# A nanobody against a bacterial KaiB domain

The surface this nanobody covers, on a bacterial KaiB domain-containing protein, is made of one face of a helix, the strands beside it and the adjoining loops. It is largely nonpolar, with polar and charged side chains around it.

Target sequence: MRSASNNHYTDNTEHVERYILYLFVAGATCRSADAIKNVTQICNDRLKNKYELKVIDIYQQPELARQEQIIAVPTLVKKLPVPLKRFIGDLSNIERIVASLV

Starting nanobody (VHH, 118 residues): EVQLQASGGGLVQPGGSLRLSCAASGINFFVYYFSWYRQAPGKQREVVATITVGGSTNYQDSVEGRFTISRDMAKNTVYLQMNSLKPEDTAVYFCNAKNLFNPAEQYWGQGTQVTVSS

Here is the predicted structure of the unmutated complex.
Amino acid sequence: MRSASNNHYTDNTEHVERYILYLFVAGATCRSADAIKNVTQICNDRLKNKYELKVIDIYQQPELARQEQIIAVPTLVKKLPVPLKRFIGDLSNIERIVASLV
Amino acid sequence: EVQLQASGGGLVQPGGSLRLSCAASGINFFVYYFSWYRQAPGKQREVVATITVGGSTNYQDSVEGRFTISRDMAKNTVYLQMNSLKPEDTAVYFCNAKNLFNPAEQYWGQGTQVTVSS
Repeated sequence: MRSASNNHYTDNTEHVERYILYLFVAGATCRSADAIKNVTQICNDRLKNKYELKVIDIYQQPELARQEQIIAVPTLVKKLPVPLKRFIGDLSNIERIVASLV
Repeated sequence: EVQLQASGGGLVQPGGSLRLSCAASGINFFVYYFSWYRQAPGKQREVVATITVGGSTNYQDSVEGRFTISRDMAKNTVYLQMNSLKPEDTAVYFCNAKNLFNPAEQYWGQGTQVTVSS
């Protein structure tokens, strides 16, 4: 009877920590480009292959910005893993962002 | 001056592998979407793979699982690793860059020929 092995829940998704990140920017500005550069470097250097990042221009996707309740740009939103976190304004402080993502 | 230099094509047997490179200059690499397109003789140019500004990837169904798009941001270079090549992959491959903030602003590299035959 194999009933004991059927009572063990093996859920590999619960052991996989993948960050889901949205970066909101507003148009072709130096602030937007700097935010993109800073966040993509953080993701590559500190999160490597453990993330998905969507970069959103609020002028092109205002509905998504409204849905995500974006009140300022640039804003980085960590959707997953819980809890949700927002980093507003200056995204150049790599250590503060990395410390809060873990 | 914006330049996209595609390279790495060649003649390969079925089941073989190639890696295409697209070196970008004259643009702010961080704010562009990059794609690989291909065009076989007598057919329309089609998108094969895309990598977004955030690094997410998307593939044409016929190449998913066999091709991998990637980028090296320090070298301003986009790659297409092509594994398990088939004769129907024979085409000229082109790289394309689109501006995140103005998608009508785009640039094309010259093509590199990929030929898969016995």

Numbering runs sequentially along each chain and follows no antibody scheme. Nothing here is measured in a lab: the structures and the call on each mutant are computed.

At the start, the binder's CDR1 lies along the helix, Phe30 against target Lys37 and Val31 against target Ala33. In CDR2, Val53 meets target Val55. In CDR3, Phe101 nestles among target Val25, Gly27, Ala28, Ser32, Ile36 and Asp57, and both it and Leu100 make backbone hydrogen bonds to target Gln60. A script picks the swaps, and each mutant is built from and compared with the incumbent, the best design so far.

## 1. G54Y and L100Y

Grafting G54Y and L100Y onto the starting design is predicted to loosen its grip severely. Gly54 in CDR2 only grazes target Tyr51, Leu53 and Val55, so a tyrosine there may lack room. The mutant cannot be placed reliably, however, and the CDR3 swap could also be responsible.

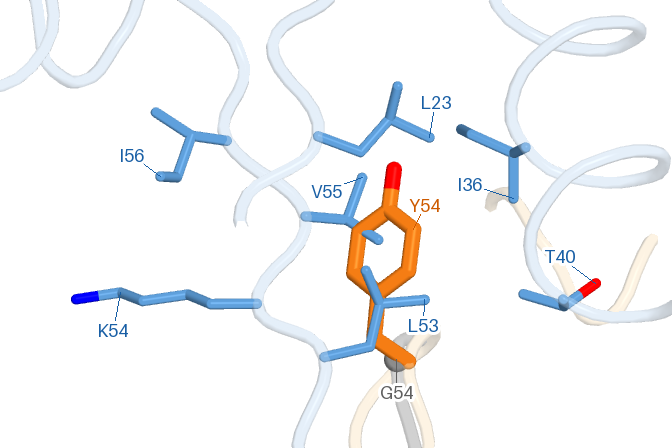
G54Y overlaid on the incumbent's pose near target Leu53 and Val55, with the old side chain gray, the new one orange and target residues blue. Here and below, any dashes link polar atoms that lie close in one sampled model; the discussion ignores those that don't recur across predictions.

## 2. V53I and F101W

For V53I with F101W, the computed call is much worse. Both swaps enlarge a nonpolar contact residue, one facing target Val55 and the other the hollow by target Gly27 and Ala28. Crowding is plausible, though no dependable complex emerges to show it.

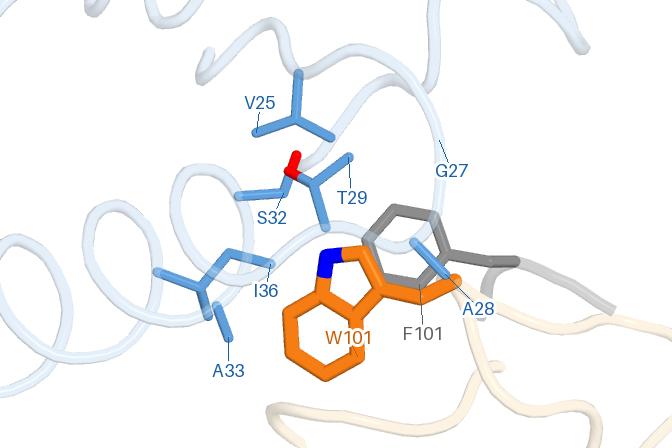
F101W beside target Val25, Gly27, Ala28 and Ile36.

## 3. Y33K and F101Y

Following Y33K and F101Y, the complex shows badly impaired predicted binding. The binder's Tyr33, in CDR1, has no lasting target contact, whereas the added hydroxyl at 101 could be costly to bury. With the pose unresolved, that remains a guess.

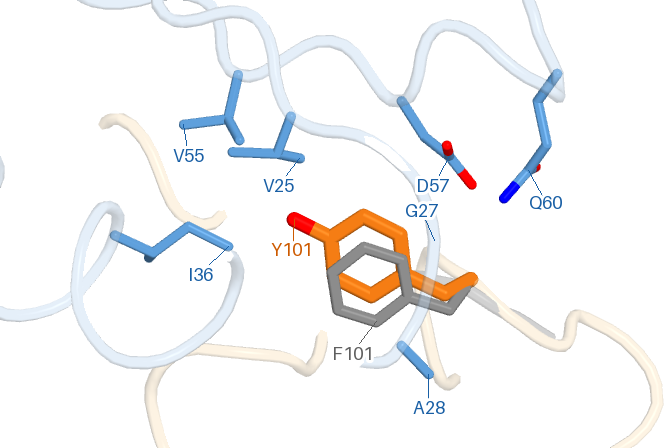
F101Y overlaid on the incumbent's pose near target Val25, Ile36 and Asp57.

## 4. S56E and L100K

Incorporating S56E and L100K is expected to reduce affinity sharply. The binder's Ser56, in CDR2, just brushes target Leu53, and Leu100 bonds to target Gln60 through its backbone. Two new charges beside nonpolar strand residues may be hard to accommodate, and the binder finds no settled position.

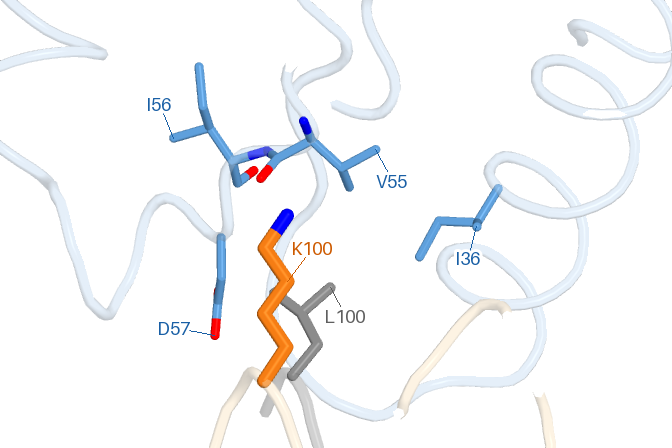
L100K overlaid on the incumbent's pose near target Val55 and Asp57.

## 5. N28E, S56G and F101L

N28E, S56G and F101L are evaluated together, and the prediction is strongly unfavorable. The binder's Asn28 and Ser56 only skim target Ala33 and Leu53, respectively, so Phe101 has the most contact to lose. No trustworthy pose remains to separate the three effects.

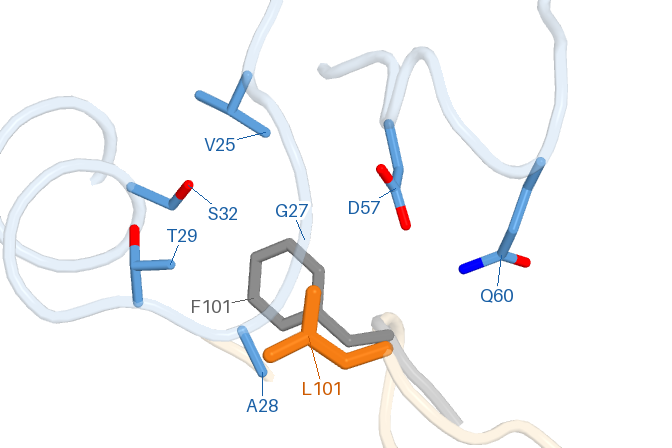
F101L overlaid on the incumbent's pose near target Gly27, Ala28 and Asp57.

## 6. F30L, G54N and S56Y

With F30L, G54N and S56Y, the binder is predicted to bind far less readily. It gives up the ring against target Lys37 while adding bulk to CDR2 beside target Leu53. Either could explain why its placement becomes uncertain.

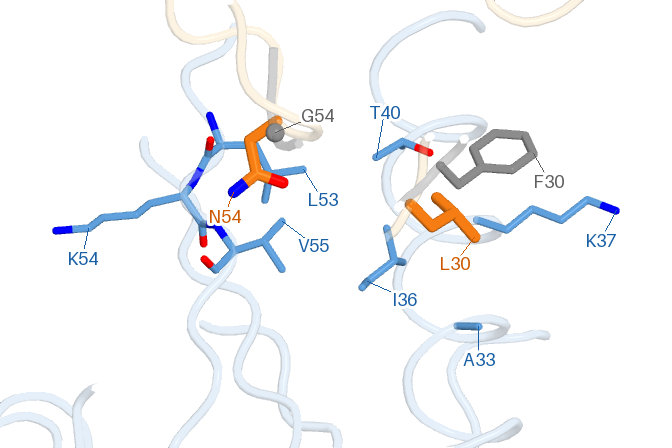
G54N and F30L overlaid on the incumbent's pose near target Lys37, Leu53 and Val55.

## 7. Y33N and Q106E

Grafting Y33N and Q106E onto the incumbent improves its predicted grip, and both swaps are carried forward. Neither position, one in CDR1 and one in CDR3, holds a steady target contact before or after. The binder's Leu100 now rests against target Val55, which suggests an indirect adjustment of the loops, but the contacts do not say which swap causes it.

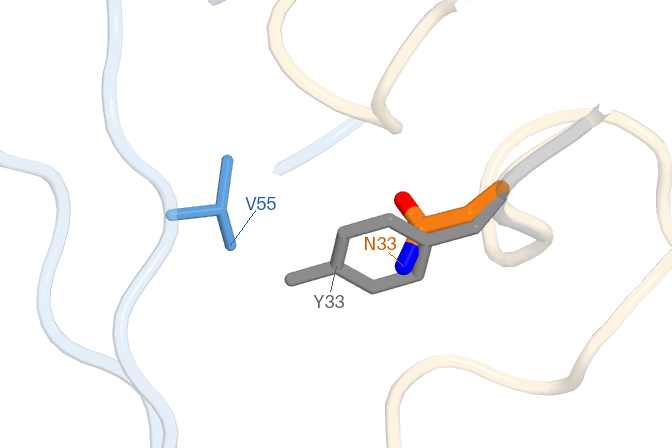
Y33N shown with target Val55.

## 8. F30H and V53I

For F30H with V53I, the computed call is worse. His30 still meets target Lys37, and Ile53 still meets target Val55, so the contacts do not explain the drop. A smaller, more polar ring may suit the lysine's aliphatic stem less well, or isoleucine may fit less neatly.

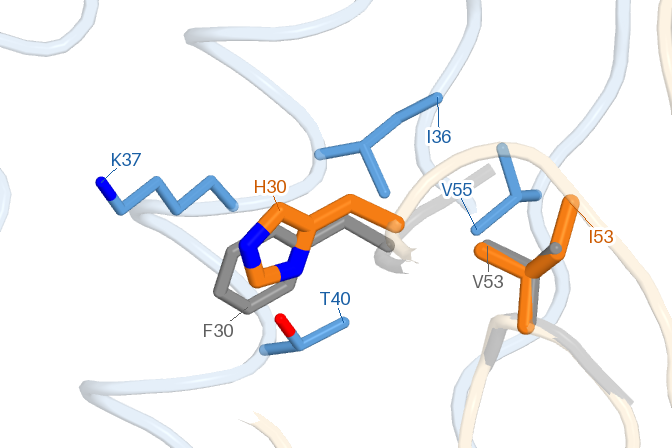
V53I and F30H beside target Lys37 and Val55.

## 9. V31L and V53F

Following V31L and V53F, modelled binding is heavily impaired. Both new side chains reach further: Leu31 adds target Ala28, and Phe53 adds target Ile36, Thr40 and Leu53. But the binder shifts. Phe30 picks up target Ile36, Phe101 trades target Ser32 and Ile36 for Val55, and Leu100 loses its hydrogen bond to target Gln60. The extra bulk seems to lever CDR3 out of its seat.

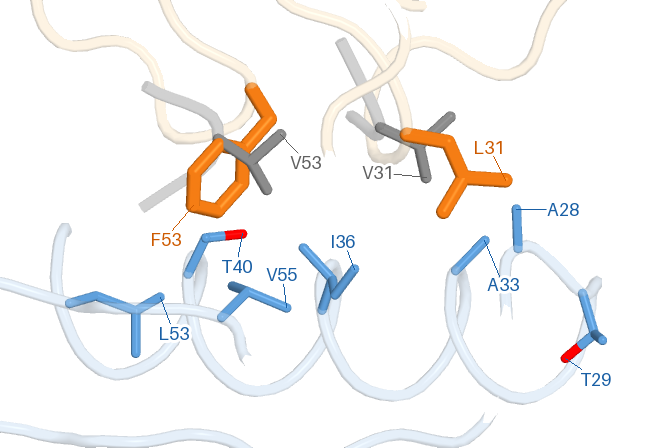
V53F and V31L among target Ala28, Ala33, Ile36 and Val55.

## 10. F30L, S56H and F101M

Incorporating F30L, S56H and F101M should, by the computation, greatly reduce affinity. Flexible side chains replace the rings at target Lys37 and in the hollow, while histidine adds bulk near target Leu53. No credible pose survives to apportion the loss.

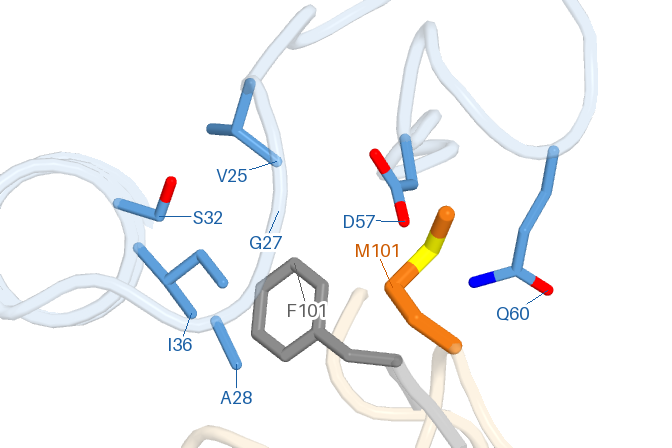
F101M overlaid on the incumbent's pose near target Val25, Ala28 and Ile36.

## 11. F30N, V53L and F101T

The prediction for F30N, V53L and F101T is very unfavorable. Two aromatic contacts become small and polar, and the residue facing target Val55 changes shape. Lost nonpolar surface is a likely reason, though the complex is too uncertain to inspect.

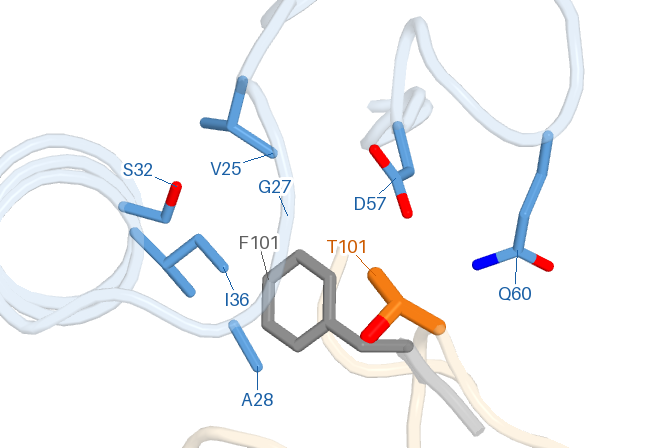
F101T overlaid on the incumbent's pose near target Gly27, Ala28 and Asp57.

## 12. F30W and F101T

With F30W and F101T, the binder is expected to bind much less readily. Trp30 spreads from target Lys37 to Ala33, Ile36 and Thr40, and the binder's Val31 gains target Ala28. Thr101 keeps target Gly27, Ala28, Asp57 and the Gln60 hydrogen bond, but lets go of Val25, Ser32 and Ile36. The binder's Leu100 loses both target Val55 and its own bond to Gln60. The weakening of CDR3 apparently outweighs the wider helix contact.

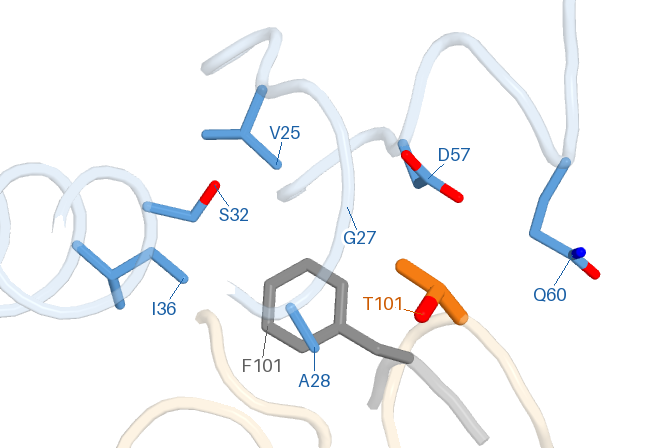
F101T shown with target Val25, Gly27, Ala28, Asp57 and Gln60.

## 13. V31G, G54A and F101W

Grafting V31G, G54A and F101W onto the incumbent loosens its modelled grip drastically. Glycine removes the side chain touching target Ala33, alanine adds a methyl near target Leu53, and tryptophan may overfill the hollow. Without a convincing pose, none can be singled out.

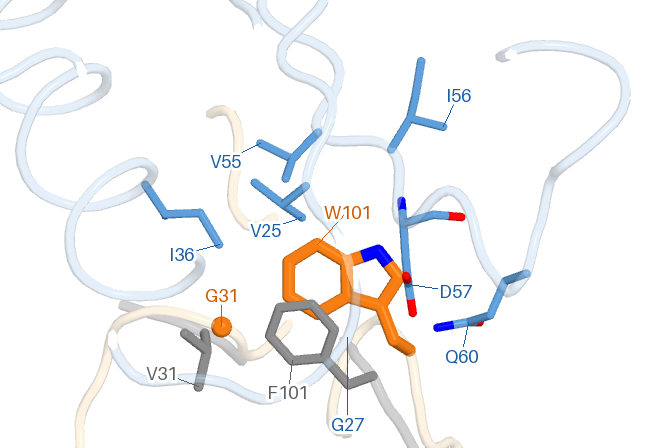
F101W and V31G overlaid on the incumbent's pose near target Val25, Gly27 and Ile36.

## 14. F30V and G54Q

For F30V with G54Q, the computed call is far worse. Valine may be too short to cover target Lys37, and glutamine too long for the close approach to target Leu53 and Val55. The docking is too uncertain to check either idea.

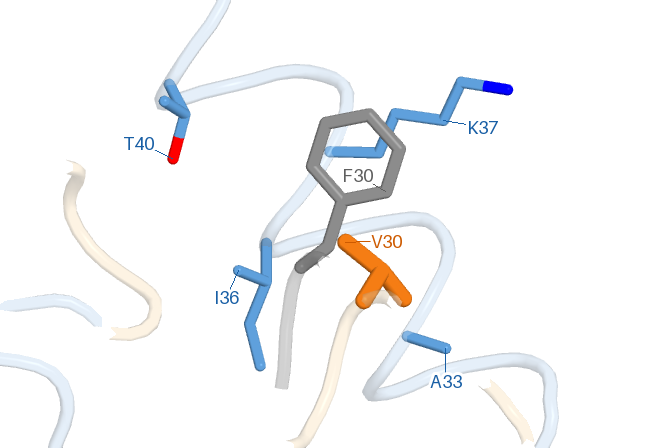
F30V beside target Ala33, Ile36, Lys37 and Thr40.

## 15. L100T and F101W

Following L100T and F101W, predicted binding is severely impaired, and no firm pose is found. Threonine offers target Val55 less nonpolar surface than leucine does. Tryptophan at 101 again accompanies a large loss, although never as the only swap.

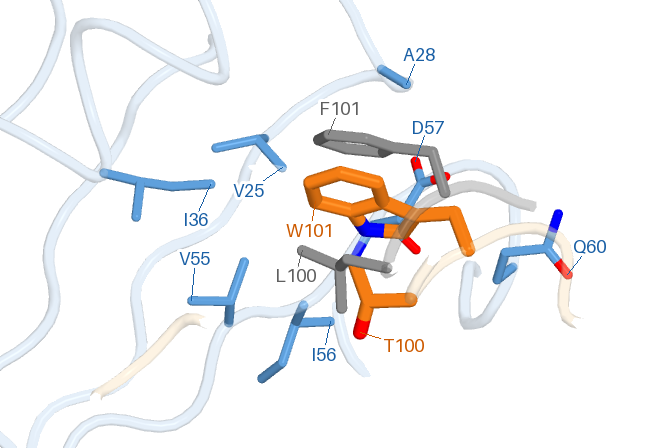
F101W and L100T overlaid on the incumbent's pose near target Val55, Asp57 and Gln60.

## 16. V53Q and F101M

Incorporating V53Q and F101M is predicted to cut affinity steeply. A polar amide replaces the nonpolar partner of target Val55, and a floppy chain replaces the ring in the hollow. Both could weaken the fit, but the new contacts cannot be read reliably.

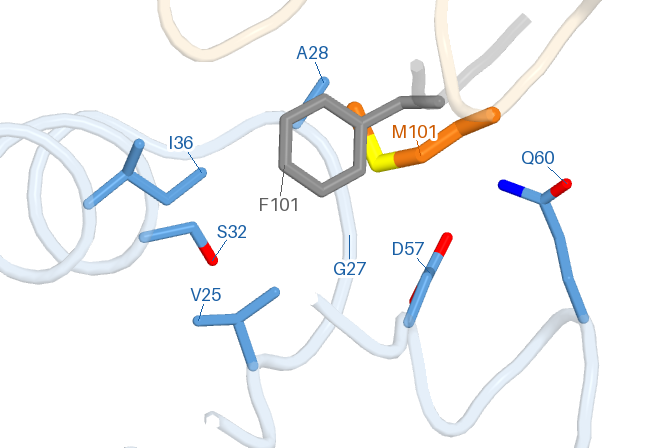
F101M overlaid on the incumbent's pose near target Gly27, Ser32 and Asp57.

## 17. S56N and L100F

The prediction for S56N with L100F is favorable, and this mutant becomes the incumbent. Asn56 hydrogen-bonds to the backbone of target Leu53, which serine hardly reached. Phe100 lies along target Val55, Ile56 and Asp57 and keeps the backbone bond to Gln60, although the binder's Phe101 loses its own. An amide suits an exposed strand backbone and a flat ring can cover a strand, so either swap may contribute.

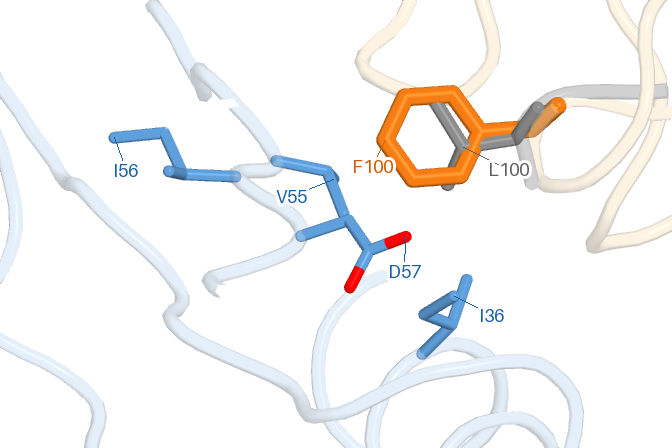
L100F beside target Val55, Ile56 and Asp57.

## 18. N56V, F100Y and F101Y

With N56V, F100Y and F101Y, the binder is expected to bind far less readily. Valine's side chain cannot hydrogen-bond to target Leu53, and both CDR3 rings gain hydroxyls that need water or a partner. The pose becomes indeterminate, so these causes cannot be separated.

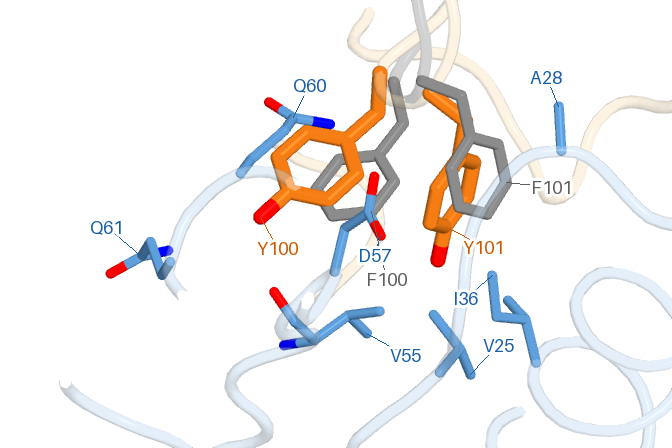
F101Y and F100Y overlaid on the incumbent's pose near target Val25, Val55 and Asp57.

## 19. F30W, G54A and F101I

Grafting F30W, G54A and F101I onto the incumbent improves its predicted grip, and all three are kept. Trp30 covers target Ala33, Ile36, Lys37 and Thr40, and Ala54 settles against target Leu53. Ile101 gives up target Val25, Ser32 and Ile36 but holds Gly27, Ala28 and Asp57, and restores this position's backbone bond to Gln60.

The binder shifts, bringing Val31 onto target Ala28 and Ser32, and framework Met73 onto target Gln41. Phe100 loses target Ile56, Asp57 and its Gln60 bond. Trp30 makes the same contacts as in mutant 12, so the different outcome may reflect isoleucine's greater nonpolar bulk than threonine, or the changes at binder positions 54, 56 and 100.

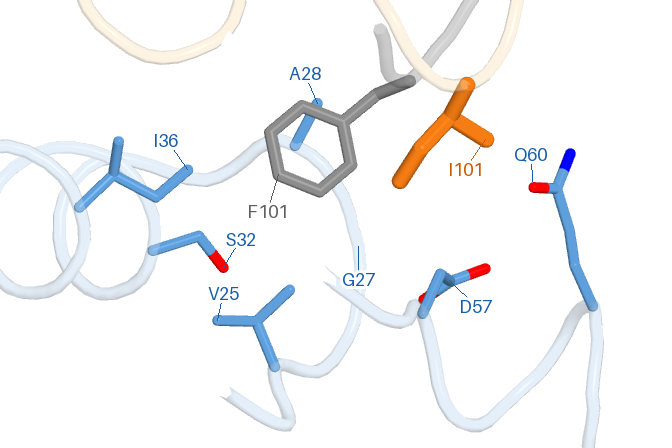
F101I shown with target Gly27, Ala28, Asp57 and Gln60.

## What the predictions favor

Mutant 19 is the best design overall, with a confidently modelled interface and predicted binding far better than at the start. It carries F30W, Y33N, G54A, S56N, L100F, F101I and Q106E.

Final sequence: EVQLQASGGGLVQPGGSLRLSCAASGINFWVYNFSWYRQAPGKQREVVATITVAGNTNYQDSVEGRFTISRDMAKNTVYLQMNSLKPEDTAVYFCNAKNFINPAEEYWGQGTQVTVSS

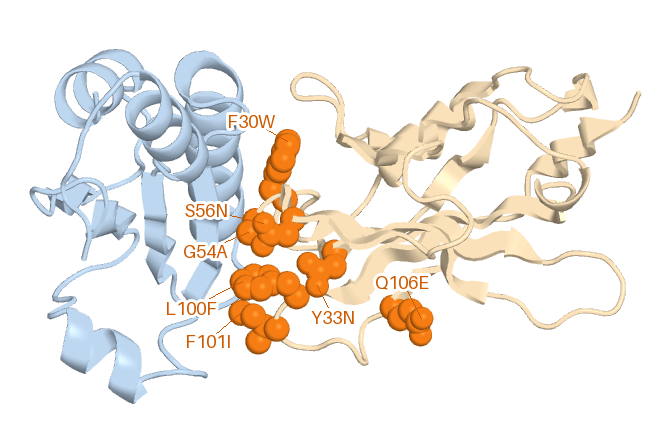
The final complex, with the target pale blue, the binder pale orange and side chains that differ from the start as orange spheres.

The predictions favor a mostly nonpolar interface spanning helix, strand and loop. On the helix, that means a large aromatic at binder position 30 over target Ala33, Ile36, Lys37 and Thr40, flanked by the binder's Asn28, Val31 and Met73. On the strand, they favor compact side chains: binder Val53 against target Ile36 and Val55, and binder Ala54 against target Leu53. Asparagine at binder position 56 can bond to that strand's backbone, though the bond is not among the final model's main contacts. In CDR3, they favor Phe100 against target Ala28 and Val55, and isoleucine or phenylalanine at 101 against the Gly27–Ala28 loop, with a backbone hydrogen bond to target Gln60.

The swaps to avoid in the binder are smaller residues at 30, anything bigger than valine at 53 or alanine at 54, polar or charged side chains at 100, and tryptophan, tyrosine, methionine, leucine or threonine at 101. Every swap comes with at least one other, so these preferences are inferred from combinations.